# Side-chain requirements of a nanobody interface with a YCII-related protein

The target was a YCII-related domain-containing protein from Actinomycetota, and the sequence used may represent a single domain of it. The site comprised a helical segment rich in methionine, the strands beside it and several neighboring loops.

Target sequence: MQYMILIHSEPMEGPNPGAPGFEEMMAPWMAFNQKLVDGGHMVTAAQLQGTETATTIRRASGGTDTVVDGPFAETKEHLGGIYLVEAKDLDEALALAAAVPIQAGSLEVRPVVPS

Starting nanobody (VHH) sequence: QVQLVESGGGLVQPGGSLRLSCAASGFSFKYFLLTWVRQAPGKGPEWIADISSNGRINRDDSTKGRFTISRDNAKNTLYLQMTSLKPEDTALYYCTAKLDVFFGFGKPYDYRGPGTQVTVSS

Co-folded model of the target and the binder:
């Protein structure tokens, strides 16, 4: 059964490639990604750029669209990315989500409508 | 400074072989999806193959039996082994490196080298 793990956090800047601290930042994520692959849980993952790159299309009743810069929500925690995982049940999906190596934020887990 | 530099191109006869290299300096390839792309004069870029940070390979069908991509993270180098070269393989070959490890909000770390010329001619 497929579950989506939605990662919400404050946008943070980390060190660039080649700067001190980059390896320490990346290593837990590489290990987590490999664990999902090795366990047969990884379907896909997508990481979003910062909210400064966001564009929002708002559709009114009757199909009229407006386009505005920025994300839809004005909160401190924004969607930073997703994992789509295969898990046998919600308990397993929650265990996978709990292993996501964010420092702070929210890990929202929802089952995907079966195709 | 972050830099990619290709080497190993040159003039080769049809049926010949070349090994291209792409070396990184100023950063580690370990966390990057690495790609070989070629571009012939007057044509758009053609994707050839990529190899992910965890070693998964995707290859274009047209060169799949003749071209082999590999990486050596300890040497910080990407390779393209080309065999059975044809005149239509004549192009500028360049590598790209794109951050491949998910870690929350990302910047588009995407690097490209200047390329190395491969010319297949009698």
């Amino acid at each position: 059964m497929q579950y989506m793990i939605l990662i919400h956090s404050e946008p943070m800047e980390g060190p660039n490639p080649g700067a001190p601290g980059f390896e320490e930042m990346m290593a837990p994520w590489m290990a987590f990604n490999q664990k999902l692959v090795d366990g047969g849980h990884m379907v896909t993952a997508a990481q979003l750029q910062g909210t400064e790159t966001a564009t929002t299309i708002r559709r009114a009743s009757g199909g009229t669209d407006t386009v505005v810069d920025g994300p839809f929500a004005e909160t401190k925690e924004h969607l930073g990315g997703i994992y789509l995982v295969e898990a046998k049940d919600l308990d397993e999906a929650l265990a996978l989500a709990a292993a996501v190596p964010i420092q702070a934020g929210s890990l929202e887990v929802r089952p995907v409508v079966p195709s | 400074q972050v830099q990619l530099v290709e080497s190993g191109g040159g003039l080769v006869q049809p049926g010949g072989s070349l090994r291209l290299s792409c070396a990184a300096s100023g950063f580690s390839f370990k966390y990057f999806l690495l790609t070989w792309v070629r571009q012939a004069p007057g044509k758009g870029p053609e994707w050839i193959a990529d190899i992910s940070s965890n070693g998964r390979i995707n290859r274009d069908d047209s060169t799949k039996g003749r071209f082999t991509i590999s990486r050596d993270n300890a040497k910080n180098t990407l390779y393209l082994q080309m065999t059975s070269l044809k005149p239509e393989d004549t192009a500028l070959y360049y590598c790209t490196a794109k951050l491949d490890v998910f870690f929350g909000f990302g910047k588009p770390y995407d690097y490209r080298g200047p390329g190395t010329q491969v010319t297949v001619s009698s």

All structures were predicted, and each effect was obtained by comparing computed interfaces, not by measurement. Residues are numbered sequentially along each chain, without an antibody numbering scheme.

In the starting model, the binder's CDR1 lay against target P17 and the helix carrying E23, M26 and M30. CDR3 reached from that helix to the strands and loops, while CDR2 made little contact. Each design was compared with its parent, the best design up to that point.

## CDR2 at the helix and the middle of CDR3

The first mutation, N54F, replaced a CDR2 asparagine that only grazed target Q34 and V37. The modelled interaction became stronger, and the mutation was kept. F54 packed against target N33 and Q34, and binder F103 gained a backbone hydrogen bond to target Q47. The larger, nonpolar side chain probably covered helix surface that asparagine had left exposed.

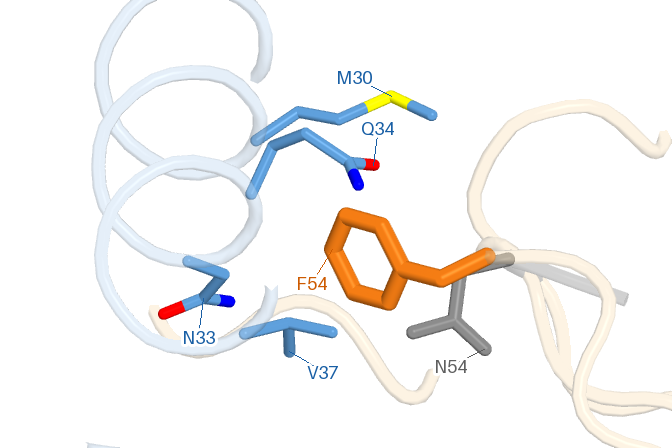
N54F beside target M30, N33, Q34 and V37, with the old side chain in gray, the new one in orange and target residues in blue. Throughout, dashed lines are the polar contacts of just the one model drawn; the discussion ignores those that don't recur across predictions.

F103N removed a CDR3 ring that lay against target M25, M26 and W29. This was computed to be favorable, and the design became the parent. N103 retained the M26 contact and the backbone hydrogen bond to target Q47, and its side chain also bonded to Q47. Nearby, binder F105 shifted toward target M12 and G14. A small polar residue may have suited the neighboring glutamine while letting the loop settle differently.

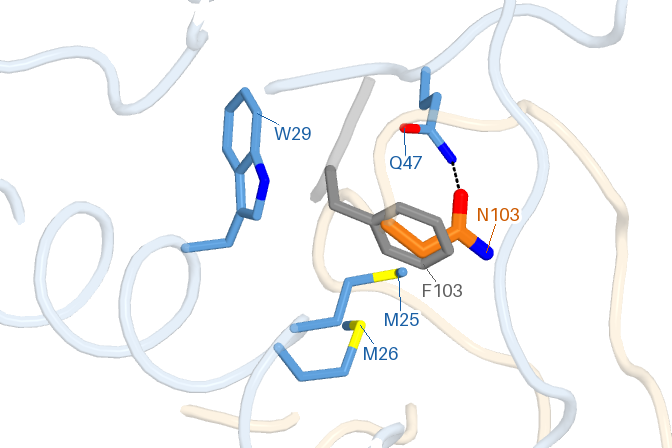
F103N with target M25, M26, W29 and Q47.

## Contacts with the proline-rich loop, strands and helix

Binder Y109 packed against target N16 and P17 and formed a hydrogen bond to N16. Shortening it, in Y109T, gave a predicted loss, so tyrosine was retained. Threonine reached only P17, and binder F105 moved away from target M12, G14 and M25. The small side chain apparently could not span this stretch of target loop.

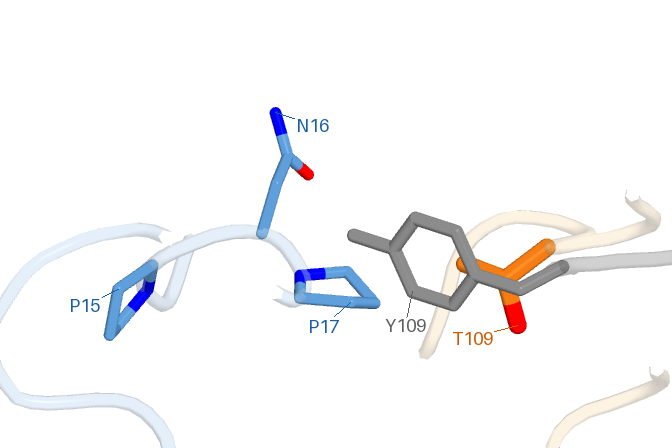
Y109T with target P15, N16 and P17.

F54N/F102P combined a reversion in CDR2 with a mutation in CDR3. In the parent, F54 touched target M30, N33 and V37, while F102 sat among target I7, W29, Q47, G81 and Y83. The modelled interaction became much weaker, and the pair was discarded. N54 scarcely reached the helix. P102 kept similar neighbors, but binder N103 lost its backbone hydrogen bond to target Q47. Both the loss of aromatic surface and the constraint imposed by proline could have contributed, and this design did not separate them.

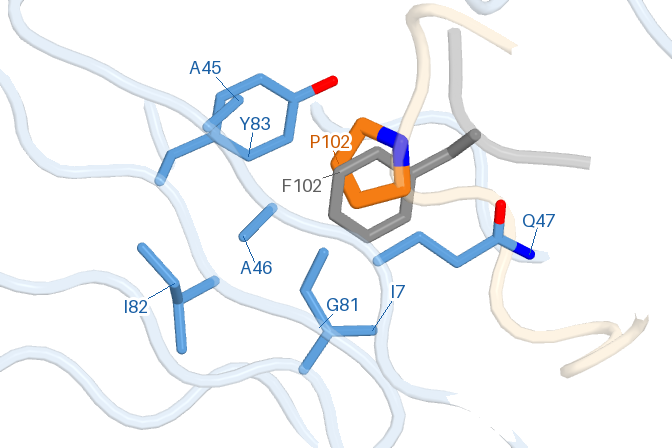
F102P among target I7, A45, Q47, G81 and Y83.

V101F enlarged a CDR3 residue nestled against target M26, W29 and M30. It was computed to be unfavorable and was not kept. The ring preserved those contacts and added target N33, but binder F54 lost target V37, and polar links from binder K30 and Y109 disappeared. The extra bulk may have displaced other parts of the interface.

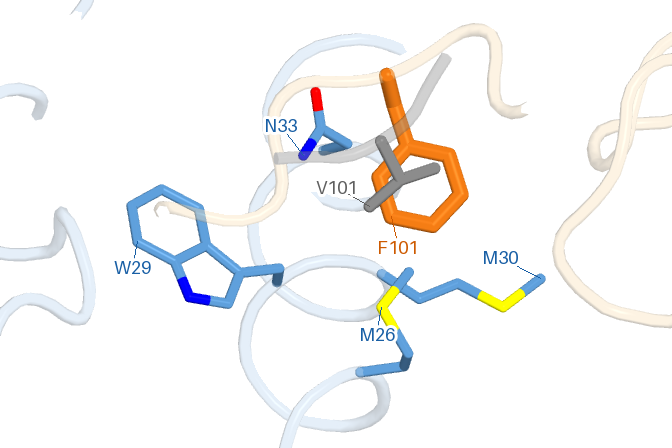
V101F against target M26, W29, M30 and N33.

In CDR1, Y31K replaced a tyrosine that contacted target F22, E23, M26 and M30 and was hydrogen-bonded to E23. A large predicted loss followed, and the parent stood. The complex could not be modelled reliably, so no new contacts could be assigned. Although lysine might seem a natural partner for glutamate, it probably could not replace a broad ring on this largely hydrophobic patch.

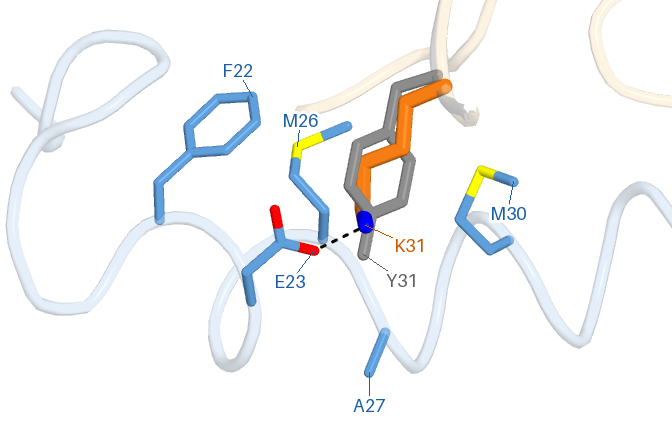
Y31K with target F22, E23, M26 and M30.

## CDR3 around the target's methionines and tryptophan

S53P/F105L altered a CDR2 serine at the margin of target M30 and a CDR3 phenylalanine resting on target M12, E13, G14 and M25. The modelled interaction strengthened, and both mutations were carried forward. P53 remained marginal, L105 kept the same partners, and a salt bridge between binder K30 and target E23 was lost. These contacts did not explain the gain. Proline may have stiffened CDR2, or leucine may have fitted better, but neither was tested alone.

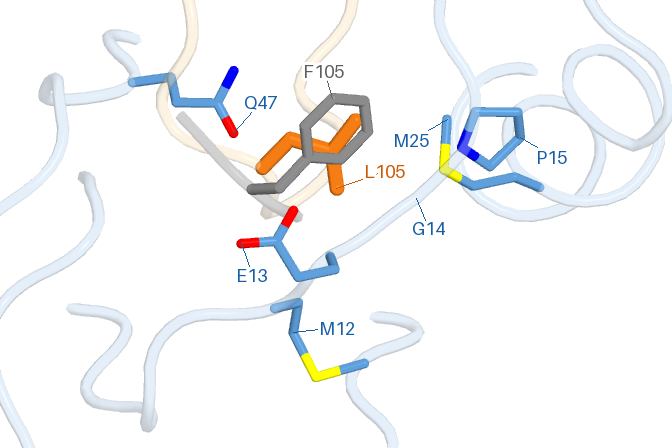
F105L beside target M12, E13, G14 and M25.

G104T added a side chain where the binder had made a backbone hydrogen bond to target Q47. The result was a predicted loss, and glycine stayed. T104 packed against target M12 and W29 but no longer made that bond. Glycine probably allowed a backbone geometry that a β-branched residue could not readily adopt.

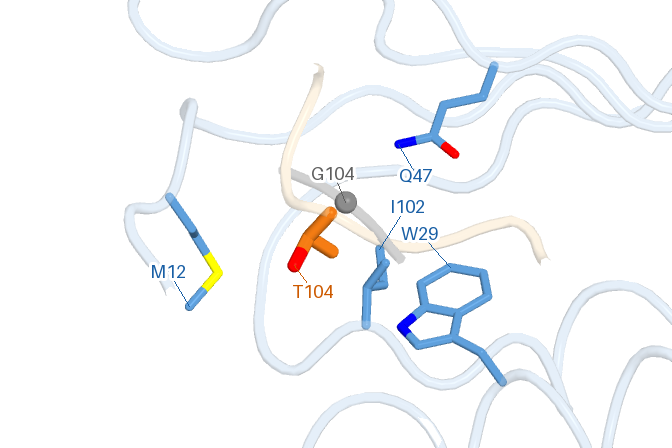
G104T with target M12, W29, Q47 and I102.

V101T exchanged a methyl group for a hydroxyl in the valine facing target M26, W29 and M30. This was computed to be strongly unfavorable and was dropped. T101 still touched M26 and W29 but lost M30. Since the two side chains are similar in shape, the likely cost was burying a polar group among hydrophobic ones. Together with V101F, this suggested that both size and polarity mattered here.

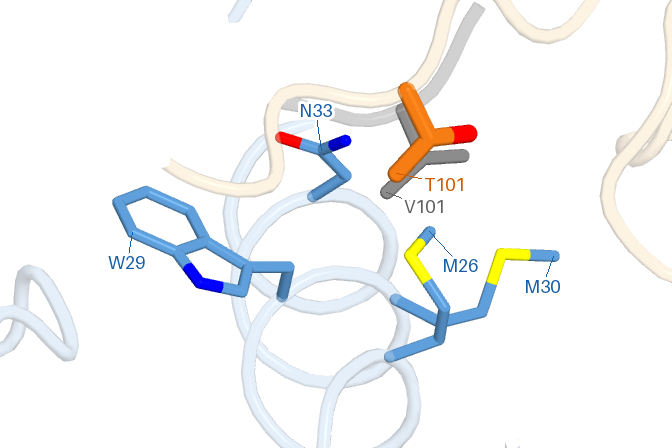
V101T against target M26, W29, M30 and N33.

N103F restored the original residue in place of an asparagine that touched target M26 and made a backbone hydrogen bond to target Q47. The modelled interaction weakened, so asparagine remained. The ring packed against target W29 and Q47 without the bond. This agreed with the earlier forward mutation and suggested that the smaller, polar residue positioned the loop better.

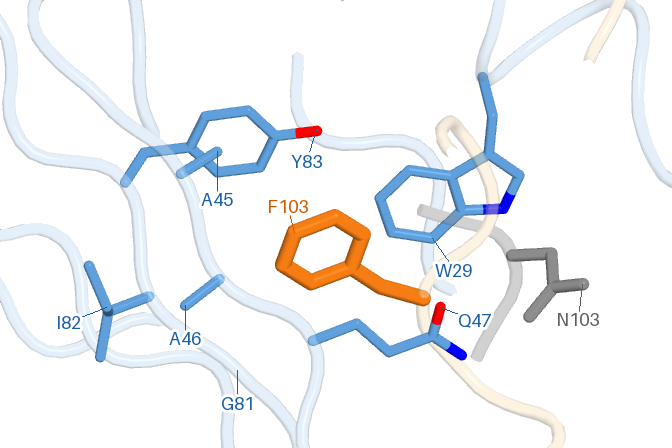
N103F with target W29, A46, Q47 and Y83.

## The target loops flanking the site

G26L/F32L changed two CDR1 residues: G26 lay just within reach of target P17 and G18, and F32 rested on P17. The predicted loss was large, and neither mutation was kept. L26 only brushed G18, and L32 had no persistent target contact, although binder F27 gained target F22. Aromatic rings stack well against proline, so losing F32 was a plausible cause, but replacing the glycine could also have distorted CDR1.

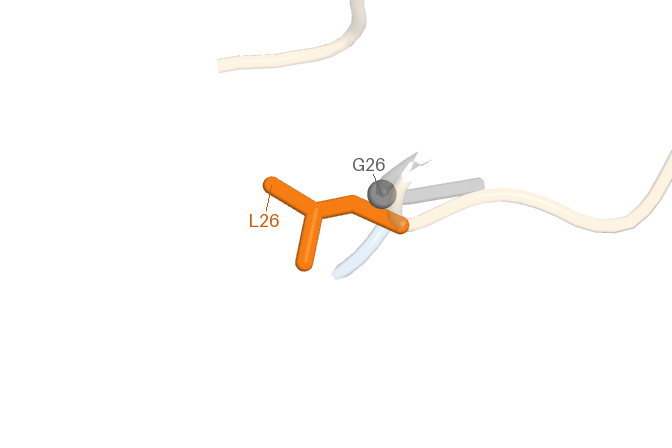
G26L, with no target residue close enough to be drawn.

Y109F removed the hydroxyl from the binder tyrosine that lay on target N16 and P17 and bonded to N16. The modelled interaction was essentially unchanged, and the parent was retained. F109 kept the packing without the hydrogen bond. Set beside Y109T, this implied that the ring mattered more than the hydroxyl.

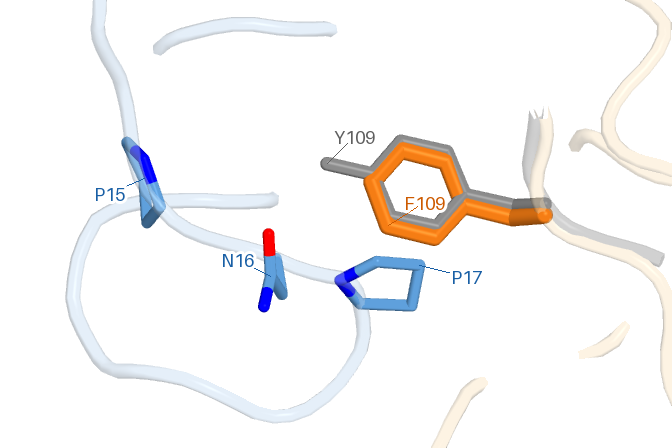
Y109F with target P15, N16 and P17.

Binder G106 shared a main-chain hydrogen bond with target G50. Its replacement, G106P, was computed to be unfavorable and was set aside. The bond persisted, and binder N103 even gained packing and a backbone hydrogen bond with target W29. The contacts therefore offered no explanation, though proline may have strained the loop.

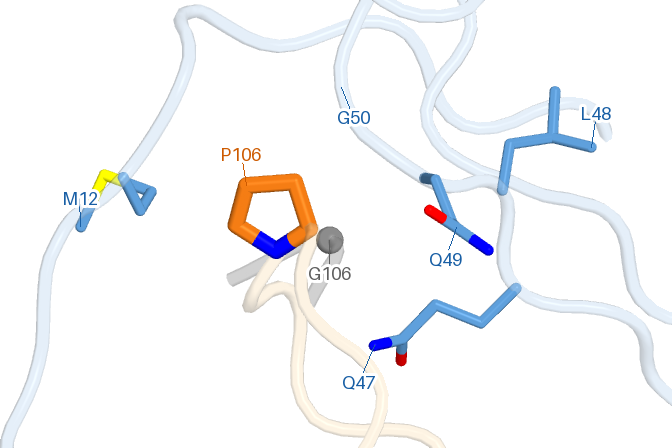
G106P near target Q47, L48, Q49 and G50.

## The helix face, the strand pocket and their margins

F54Y/Y111A added a hydroxyl to the ring covering target M30, N33, Q34 and V37, and truncated a CDR3 tyrosine that grazed target P17. The modelled interaction became weaker, and the pair was rejected. Y54 kept the same partners, A111 made no lasting contact, and binder Y109 lost its hold on target N16. Y111 may have supported Y109, but a penalty from the new hydroxyl could not be excluded.

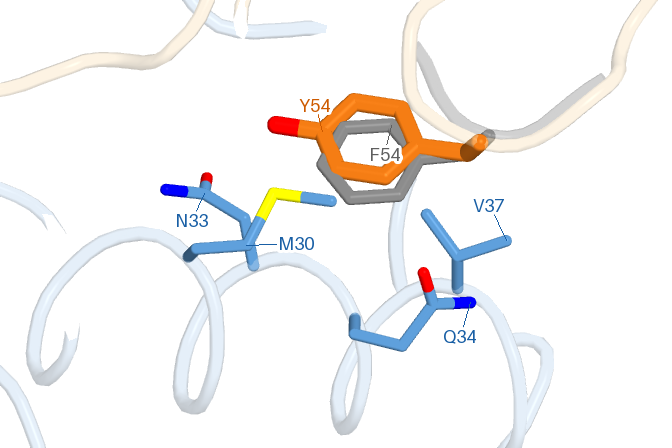
F54Y beside target M30, N33, Q34 and V37.

F102H altered the binder residue in the pocket formed by target I7, W29, A46, Q47, G80, G81 and Y83. It produced a predicted loss and was not adopted. Histidine touched only A46, Q47 and Y83, and binder G104 lost its backbone hydrogen bond to Q47. The smaller, more polar ring appeared to fill this mostly nonpolar pocket less well.

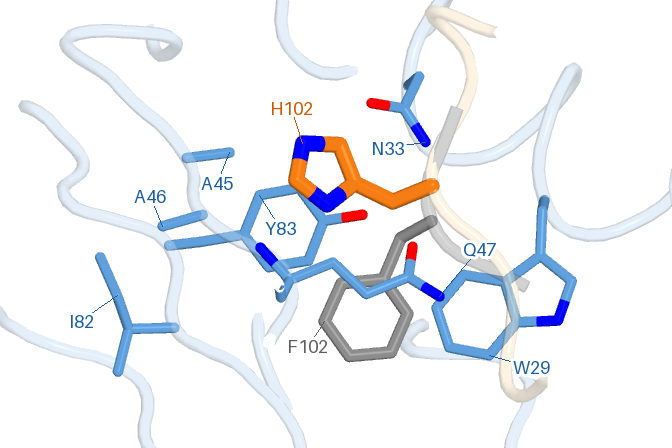
F102H among target W29, A46, Q47 and Y83.

F54N, now made alone, removed the ring from target M30, N33, Q34 and V37. The reversion was computed to be unfavorable, and F54 stayed. Asparagine made only glancing contacts with the helix, supporting a role for packing there. The loss was smaller than for F54N/F102P, which suggested that the proline had carried its own cost, although the parents differed.

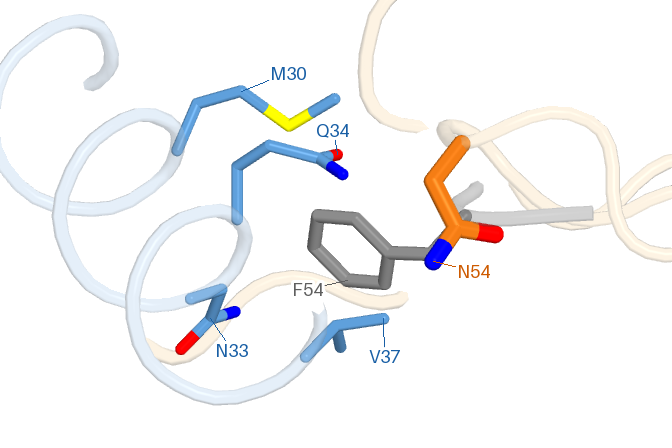
F54N beside target M30, N33, Q34 and V37.

L105Y placed an aromatic ring where leucine met target M12, E13, G14 and M25. No appreciable gain or loss was predicted, and leucine was retained. Tyrosine added target P15 to those contacts, binder K30 regained its salt bridge with target E23, and binder K107 formed a hydrogen bond to target N16. The position seemed tolerant of different large side chains, and added contacts did not guarantee a predicted gain.

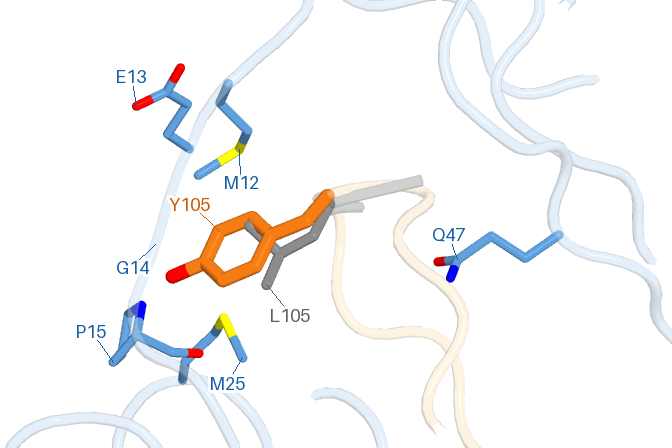
L105Y with target M12, E13, G14, P15 and M25.

F54M substituted a flexible side chain for the ring on target M30, N33, Q34 and V37. This was computed to be about neutral, leaving the parent in place. Methionine covered the same residues, and binder P53 settled against target M30. Position 54 thus appeared to need hydrophobic bulk more than aromaticity.

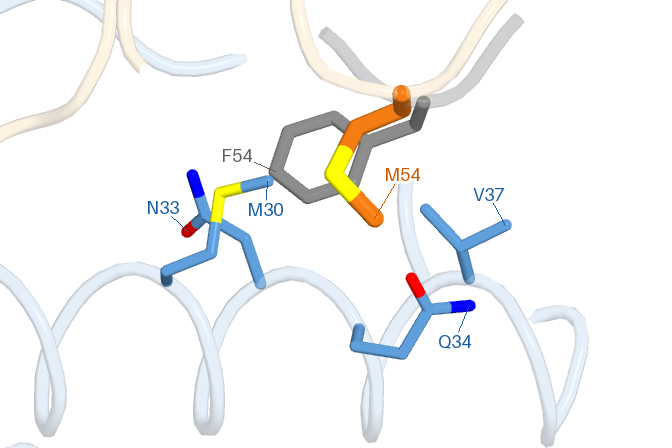
F54M beside target M30, N33, Q34 and V37.

R56W changed a CDR2 arginine that had no consistent contact with the target. The modelled interaction weakened, and arginine was kept. Tryptophan found no stable partner either, so the contacts left the loss unexplained.

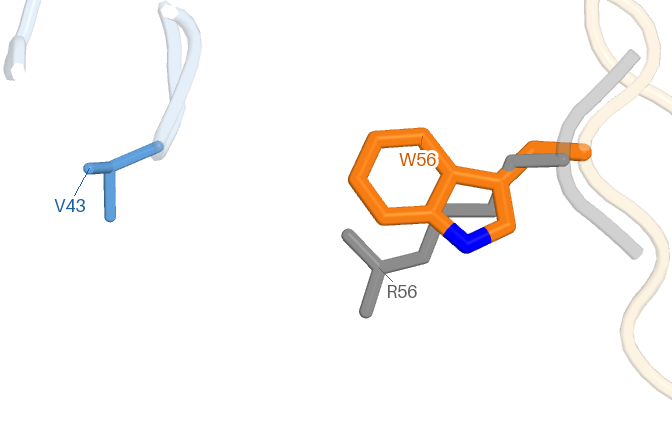
R56W with target V43.

## The interface as a whole

The best design carried S53P/N54F/F103N/F105L. Its modelled interaction was much stronger than that of the starting nanobody, and its interface was predicted with moderate confidence.

Final nanobody sequence: QVQLVESGGGLVQPGGSLRLSCAASGFSFKYFLLTWVRQAPGKGPEWIADISPFGRINRDDSTKGRFTISRDNAKNTLYLQMTSLKPEDTALYYCTAKLDVFNGLGKPYDYRGPGTQVTVSS

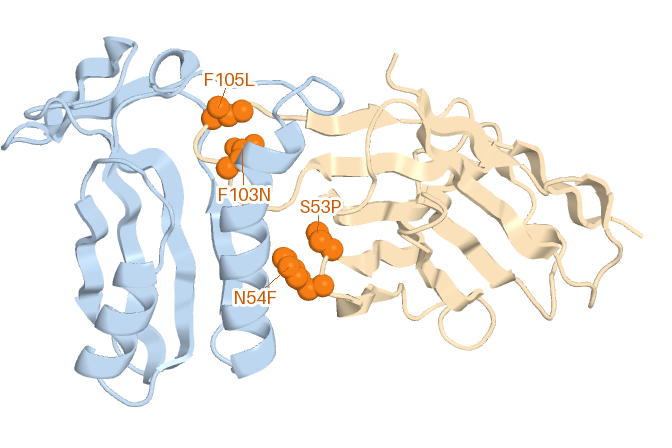
The final complex, with the target in pale blue, the binder in pale orange and the side chains that differ from the start as orange spheres.

The predictions favored a binder with a closely fitted hydrophobic center: Y31 and a compact, nonpolar V101 on the target helix, and F102 in the pocket between target W29 and the strands. Phenylalanine or methionine at binder position 54 extended this packing along the helix. Near target Q47 and G50, they favored asparagine at binder position 103 and glycines at 104 and 106, all making backbone hydrogen bonds. Against the target's proline-rich loop, leucine or tyrosine served at binder position 105 and an aromatic ring at 109, with G26 and F32 best retained together.

The predictions argued against polar or charged replacements in the hydrophobic center, bulky rings at binder positions 101 and 103, tryptophan at 56, and replacement of the CDR3 glycines at 104 and 106.